# A Nanobody on a Helical Face of RecX: A Walk Across the Interface

## The surface being covered

Picture a face built from helices. A greasy strip runs along it, and acidic side chains flank that strip. This is the patch our binder covers on RecX, a bacterial regulatory protein, here from Roseburia. The binder is a nanobody, and both chains are numbered sequentially from their first residue.

Target, RecX: MLNVNEGHNKELMEQCQALKEYAIYVARVRKYTSEMNLNDAVARAIDECIKEGILVEFLRKNRSEVKMVSILEYDKEWEEKKLRKAEYEAGKNDVIRNMYRLGYSKEKIAEAVDKTIEEVEKVCKE

Starting nanobody: QVQLQESGGGLVQAGGSLRLSCAASGRIPSTGLMGWFRKAPGKEREFVAAIILRRGVTYYADSVKGRFAFSRDNAKNTVYLQMNSLKPEDTAVYYCVALPLERDYYGREIPVFYWGQGTQVTVSS

Predicted structure:
């Protein structure tokens, strides 16, 4: 019974290791997309992960496919960030309009929402 | 599922141009991408270009950037790769690829690869 339990634990540990290594690769691509274009970021992330012993066989075998998947993931992430920022800014604009209707000065509104008076005036004109 | 048919390959002199076409049968969801890969003898398969279907944004391998242009004709359900300033190093079989997002058992969107049969491009010196 001990060998069966050890075999099961080994398989679980290998699955966790693969997930950990994938997370390292994804984080590496994200790091480099803040510094360089996507082509360079992916190429560098793959090369570094291989040198560090991370996903070595997978990345060597599937370099081109991994690049295409990473392009798709990058585009998805960019769109999600854009949506979240738009929702955040719309919420701030609602607060600005409500405070203005309640009689707060534009100076106080700008301080409250961490924007310039000019930005507050623009929202109030609309 | 998705079936892809490439055309437009052939023999051309260095410096010349070719336009590859890839016609898709079936539905290609707007949430994925289409792209081109190439395989030369003795080399590993190489990414060439991709287009994000929803936004029309294109990506190119550094080796073809500025020389190749990706485009799409939605009415014909077809994508194109315009290849200019061709070099002998561009000689390869070019494969069209579709990478739609499909839902798995748990409802998560995952990429699924569909490959065309390939079209030969030969650039003579």
């Amino acid at each position: 019974m001990l060998n069966v339990n050890e075999g099961h634990n080994k398989e679980l540990m290998e699955q966790c290791q693969a997930l950990k290594e994938y997370a390292i690769y994804v984080a590496r691509v994200r790091k480099y997309t803040s510094e360089m274009n996507l082509n360079d970021a992916v190429a560098r992330a793959i090369d570094e992960c291989i040198k560090e012993g991370i996903l070595v066989e997978f990345l060597r075998k599937n370099r081109s496919e991994v690049k295409m998947v990473s392009i798709l993931e990058y585009d998805k992430e960019w769109e999600e960030k854009k949506l979240r920022k738009a929702e955040y800014e719309a919420g701030k604009n609602d607060v600005i309009r409500n405070m203005y209707r309640l009689g707060y000065s534009k100076e106080k509104i700008a301080e409250a929402v961490d924007k310039t008076i000019e930005e507050v005036e623009k929202v109030c004109k609309e | 599922q998705v079936q892809l048919q490439e055309s437009g390959g052939g023999l051309v002199q260095a410096g010349g141009s070719l336009r590859l076409s890839c016609a898709a049968s079936g539905r290609i969801p707007s949430t994925g991408l289409m792209g081109w890969f190439r395989k030369a003898p003795g080399k590993e398969r190489e990414f060439v270009a991709a287009i994000i279907l929803r936004r029309g944004v294109t990506y190119y391998a550094d080796s073809v950037k500025g020389r190749f242009a990706f485009s799409r004709d939605n009415a014909k359900n077809t994508v194109y790769l315009q290849m200019n300033s061709l070099k002998p190093e561009d000689t390869a079989v070019y494969y069209c690829v579709a990478l739609p997002l499909e839902r798995d058992y748990y409802g998560r969107e995952i990429p699924v690869f569909y490959w065309g049969q390939g079209t030969q491009v030969t650039v003579s010196s």

No experiment stands behind what follows: the structures are predicted, and each effect on binding is inferred from how a structure prediction model rated the interface.

On the target, Met68, Ile71 and Leu72 form the greasy strip, with Glu65, Asp75 and Glu79 among the acids around it. On the binder, Leu33 from CDR1 and Leu99 from CDR3 lie on the strip, while Arg55 from CDR2 pairs with Asp75. Framework residues Phe37, Arg45 and Phe47 cover the end near Ser64 and Glu65.

## CDR2 over the strip, and first looks at CDR3

The first candidate carries Ala50Leu, at the start of CDR2. It ranks higher than the starting design and becomes the current lead. Ala50 has no steady target contact; Leu50 just grazes the target's Ile71. The larger greasy side chain probably suits this greasy neighbor, although the binder's Arg45 and Phe47 both lose backbone hydrogen bonds to target Ser64.

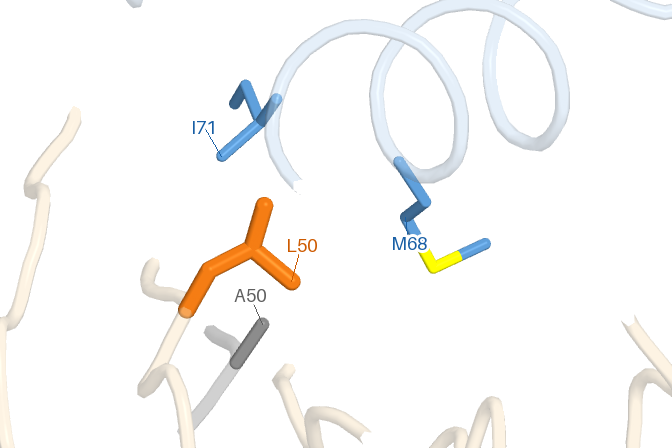
Ala50Leu in close-up, old side chain gray, new one orange, with target Met68 and Ile71 in blue. Here and below, any dashes link polar atoms that lie close in one sampled model; some don't hold up in repeat predictions, and the text doesn't count them.

Now to CDR3, with Leu99Arg. This candidate ranks far lower, and Leu99 stays. In the lead, Leu99 nestles against the target's Met68, Val69 and Leu72. For Arg99 the model finds no placement it trusts, plausibly because a charge is poorly suited to so greasy a pocket.

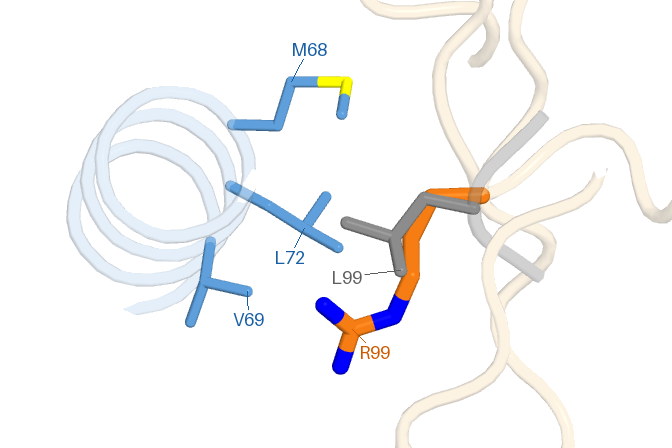
Leu99Arg in close-up, with target Met68, Val69 and Leu72.

The next candidate pairs two CDR2 replacements, Ile52Ser/Val57Lys. Its predicted affinity is far lower, so neither is kept. Ile52 rests on target Asp75, and Val57 touches nothing steadily. With both changed, the pose is no longer reliable, and we can't say which replacement is responsible.

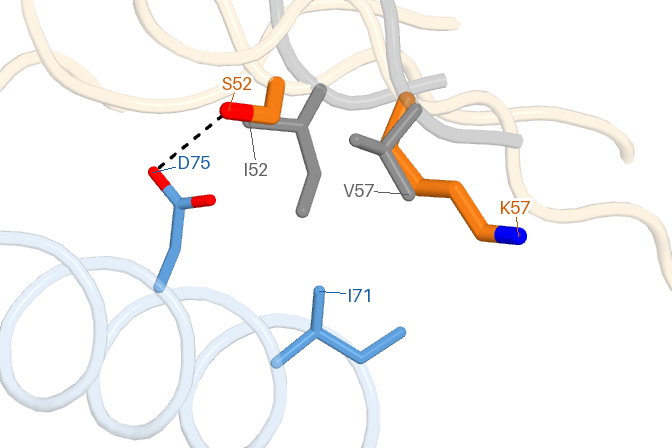
Ile52Ser/Val57Lys in close-up, with target Ile71 and Asp75.

Val57Lys alone is the natural follow-up. The predicted effect is negative, though not as severe, and Val57 remains. Neither valine nor lysine makes a steady target contact here, so the contacts leave the drop unexplained.

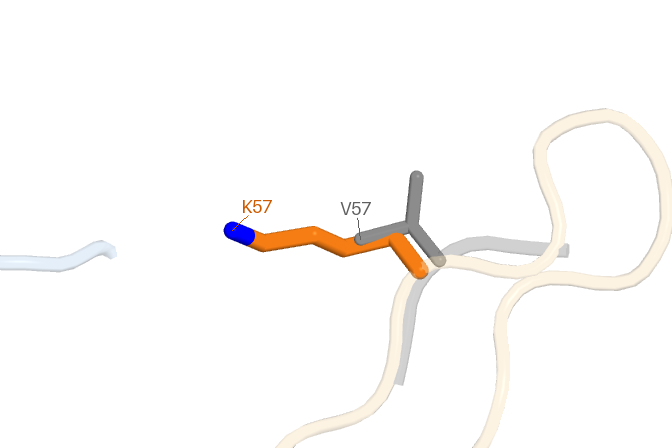
Val57Lys in close-up, with no target residue near enough to be drawn.

Then comes Ile52Trp/Phe113Leu, joining CDR2 and CDR3. It ranks far lower, and the current lead is unchanged. Phe113 lies against the target's Glu65, Met68 and Val69, and Ile52 against Asp75. The model can't place either new side chain with confidence. Leucine gives up an aromatic ring and tryptophan adds bulk; either could matter, and the pair doesn't separate them.

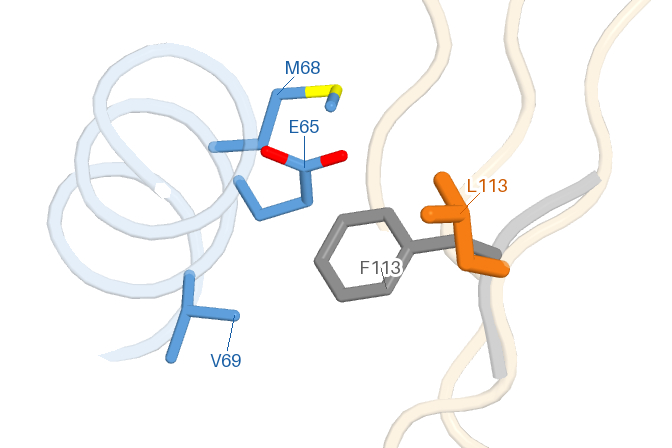
Phe113Leu from this pair, laid onto the earlier design's pose, with target Glu65, Met68 and Val69.

Back in CDR2, a candidate combines Leu50Ala/Ile52Ser, returning position 50 to its original alanine. Predicted affinity is higher, and both replacements carry forward into a new lead. Ala50 now brushes target Met68, while Ser52 hydrogen-bonds to Asp75, where Ile52 had only packed. A small polar side chain plausibly suits that acid better than a greasy one. The binder's Arg45 and Phe47 also regain their backbone hydrogen bonds to Ser64. The credit belongs to the pair.

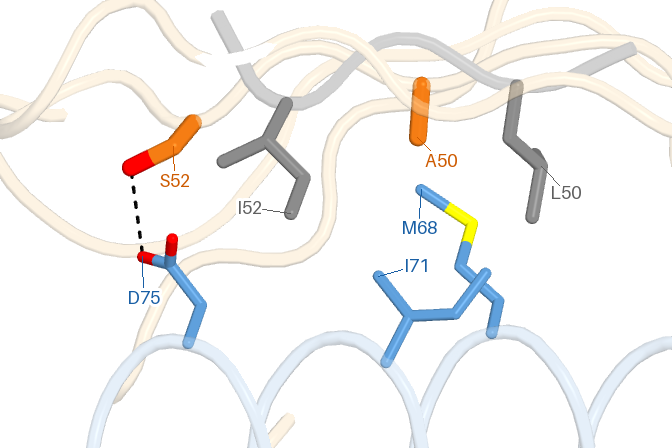
Leu50Ala/Ile52Ser in close-up, with target Met68, Ile71 and Asp75.

## CDR3's leucine and the CDR1 loop

Leu99Val trims the CDR3 leucine. This candidate ranks lower, and the leucine is kept. Val99 still meets target Met68 but loses Val69 and Leu72, as expected if the shorter side chain can't span all three.

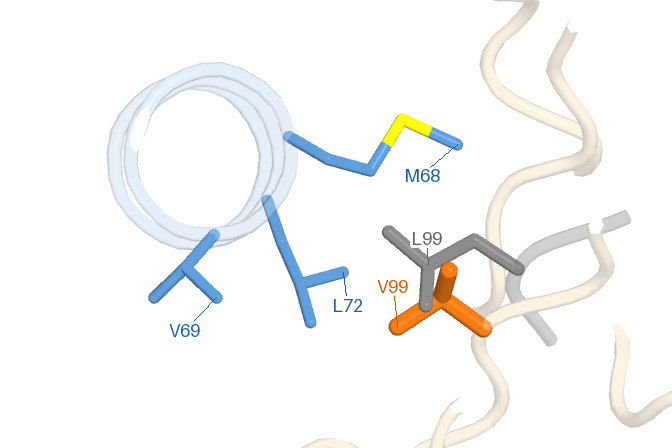
Leu99Val in close-up, with target Met68, Val69 and Leu72.

In CDR1, two glycines change together: Gly32Asn/Gly35Arg. The predicted effect is strongly negative, and both glycines stay. Gly32 skims the target's Leu72 and Gly35 its Met68. The new side chains get no dependable placement. Two larger, polar groups probably crowd a greasy spot, but the pair can't tell us which does more harm.

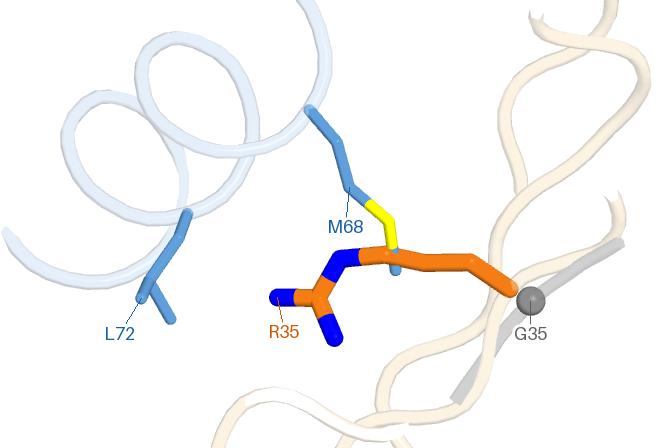
Gly35Arg from this pair, laid onto the earlier design's pose, with target Met68 and Leu72.

What about Leu99Ile, the same size as leucine but a different shape? It ranks far lower, so Leu99 holds its place. Ile99 keeps only target Met68, and elsewhere the binder's Tyr59 loses its hydrogen bond to Asp75. Branching close to the backbone may cost the side chain its reach, though that doesn't explain why isoleucine fares worse than the smaller valine.

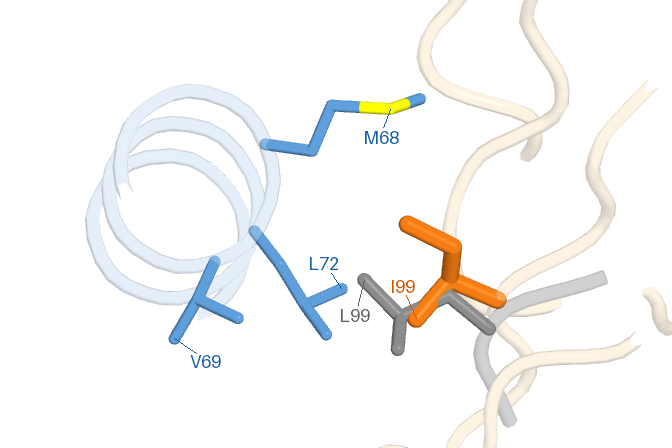
Leu99Ile in close-up, with target Met68, Val69 and Leu72.

Leu33Ile/Arg55Phe spans CDR1 and CDR2. Predicted affinity falls a long way, and the lead stands. Ile33 keeps target Met68 and Leu72 and swaps Ile71 for Asp75. Phe55 still packs on Asp75 but loses the salt bridge there, along with Trp78. Losing a positive charge beside an acid is a likely cost, but Leu33Ile may contribute too.

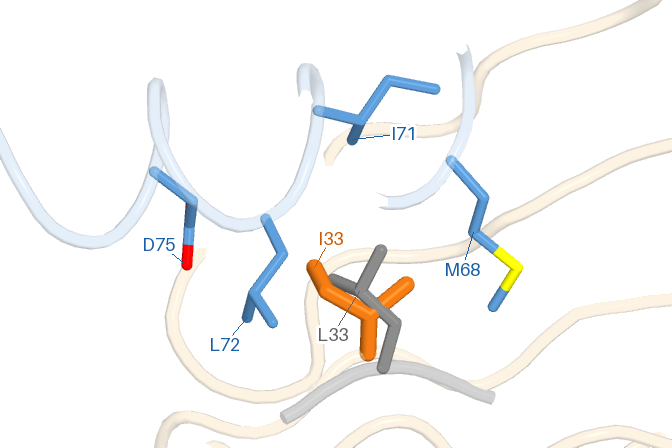
Leu33Ile from this pair in close-up, with target Met68, Ile71, Leu72 and Asp75.

Met34Trp, also in CDR1, is next. It ranks far lower and is dropped. Met34 only grazes target Met68, and Trp34 has no steady contact at all; the binder's Tyr59 also loses target Tyr74. These are small changes for so large a fall, and the contacts don't fully account for it.

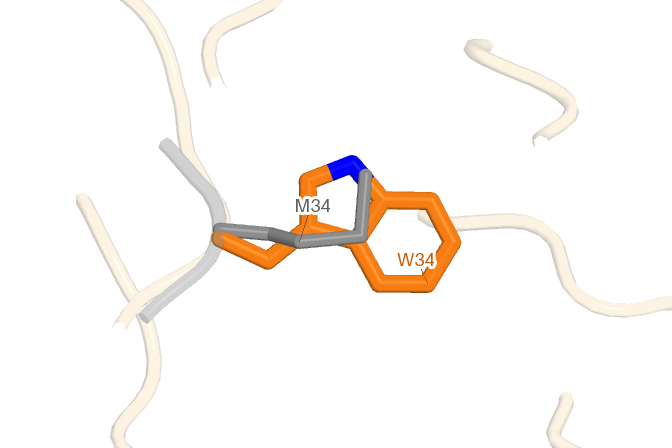
Met34Trp in close-up, the old binder laid onto the new pose, with no target residue near enough to be drawn.

## The tyrosine and arginine of CDR2, with CDR1 between

Tyr59Leu tests CDR2's tyrosine. The predicted effect is heavily negative, and Tyr59 remains. This side chain packs on the target's Leu38, Ile71, Tyr74 and Asp75, and hydrogen-bonds to Asp75. Leucine has neither the ring nor the hydroxyl, which may be why no trustworthy pose emerges.

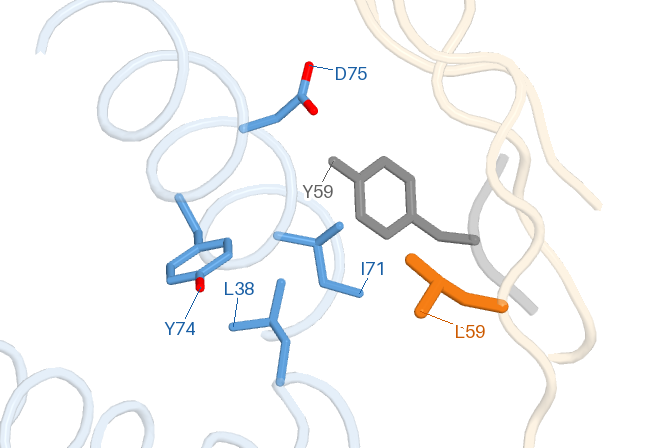
Tyr59Leu in close-up, with target Leu38, Ile71, Tyr74 and Asp75.

Gly35Asn returns to CDR1 with a single replacement. It ranks lower, and Gly35 is retained. Asn35 actually gains firmer packing on target Met68, yet the binder's Leu33 loses that same methionine and Phe37 loses Glu65. The added polar bulk seems to displace better-suited neighbors.

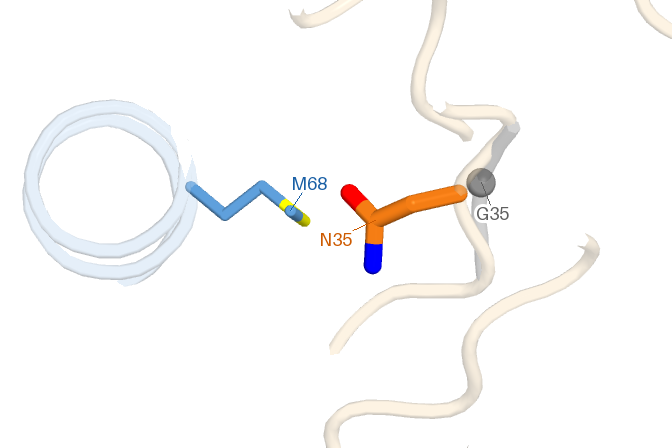
Gly35Asn in close-up, with target Met68.

Arg55Ile now tests the CDR2 arginine on its own. Predicted affinity is far lower, and the arginine stays. Ile55 holds on to target Trp78 but gives up Asp75, salt bridge included. A greasy side chain can't replace a positive charge there, which fits the earlier phenylalanine result as well.

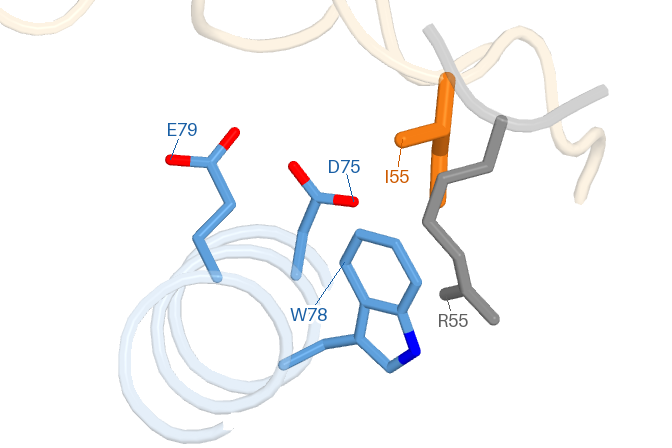
Arg55Ile in close-up, with target Asp75, Trp78 and Glu79.

Leu99Thr takes us to CDR3 once more. The candidate ranks lower, leaving the lead as it was. Like valine, Thr99 reaches only target Met68 and misses Val69 and Leu72. It is smaller and more polar than leucine, both likely drawbacks on this strip.

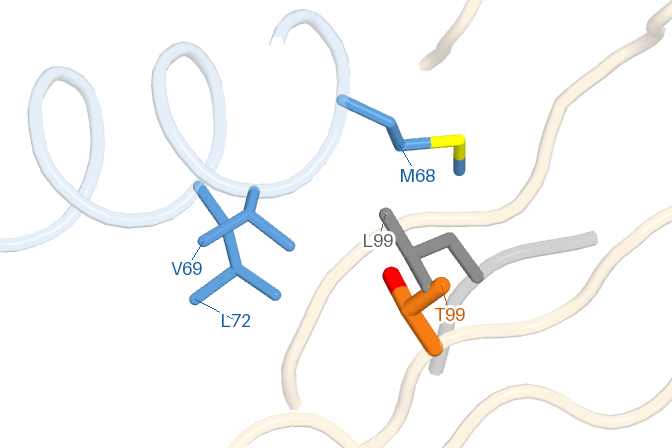
Leu99Thr in close-up, with target Met68, Val69 and Leu72.

Val57Lys reappears, this time beside Ala50 and Ser52. Now the predicted effect is positive, and Lys57 joins the current lead. Where Val57 had no steady contact, Lys57 lightly touches target Asp75, and opposite charges plausibly help. The same replacement ranked lower beside Leu50 and Ile52, where it found no such contact.

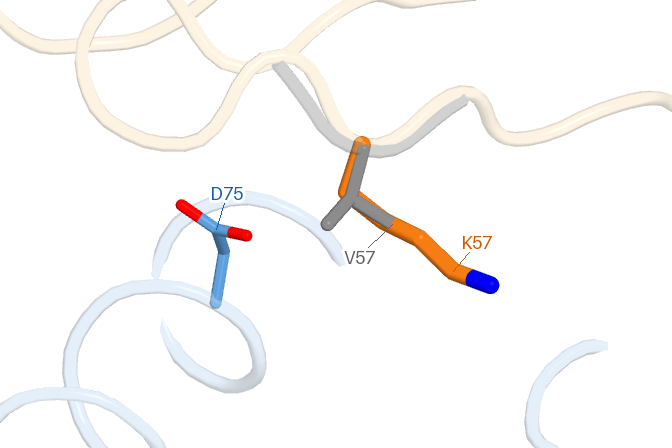
Val57Lys in close-up, with target Asp75.

## CDR3 on the new background

Leu99Val is retried with Lys57 in place. It ranks lower again, and Leu99 is kept. Val99 meets target Met68 alone, as before, so the loss of reach looks like the common thread.

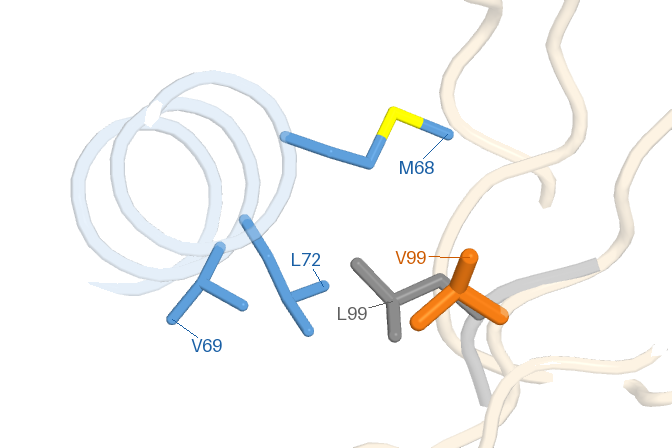
Leu99Val in close-up on the Lys57 background, with target Met68, Val69 and Leu72.

Glu109Asp/Phe113Ser changes two CDR3 positions. Predicted affinity is far lower, and neither replacement is adopted. Glu109 forms a salt bridge with target Lys76, which the shorter Asp109 only skims. Phe113 packs on Glu65, Met68 and Val69; Ser113 has no steady contact. Both losses plausibly hurt, and their shares remain unknown.

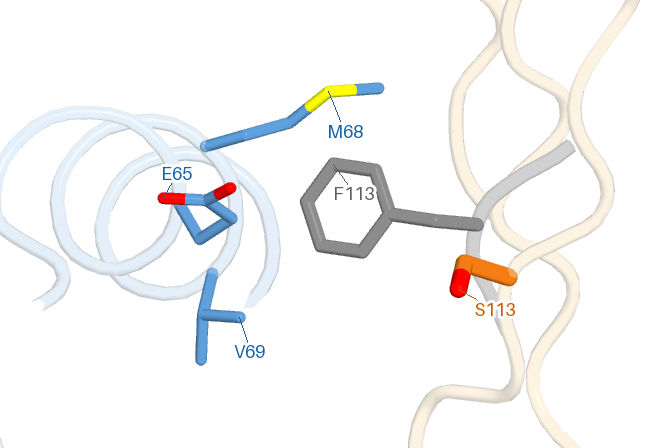
Phe113Ser from this pair in close-up, with target Glu65, Met68 and Val69.

## What this target wants from a binder

The best design is therefore the starting nanobody with Ile52Ser and Val57Lys, and it ranks far higher than the start, with moderate confidence in its predicted interface.

Final nanobody: QVQLQESGGGLVQAGGSLRLSCAASGRIPSTGLMGWFRKAPGKEREFVAAISLRRGKTYYADSVKGRFAFSRDNAKNTVYLQMNSLKPEDTAVYYCVALPLERDYYGREIPVFYWGQGTQVTVSS

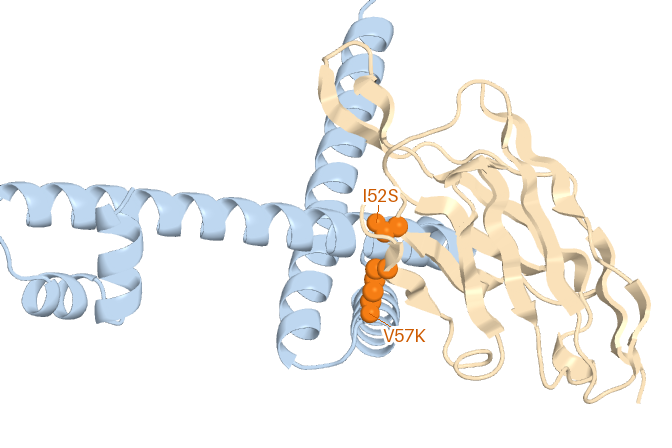
The whole final complex, target pale blue and binder pale orange, with the side chains that differ from the start as orange spheres.

For the greasy strip, the predictions favor leucine at position 99: arginine, valine, isoleucine and threonine all rank lower. They also favor keeping glycine at 35 and methionine at 34. Phe113 looks valuable, but both of its replacements came with a partner, so its own weight is uncertain. The same doubt covers Leu33, Gly32 and Glu109.

Around target Asp75, the predictions favor positive charge and hydrogen bonding: Arg55 above all, with Tyr59 beside it. Ser52 fits this pattern, though it was never tested alone.

The subtlest lesson is context. Leu50 helps beside Ile52 and Val57, yet the trio Leu50, Ser52 and Lys57 ranks far lower, while Ala50 with the same serine and lysine gives the best design. So the predictions favor judging CDR2 as a set, and avoiding charge, lost reach or added bulk where the greasy strip is already well covered.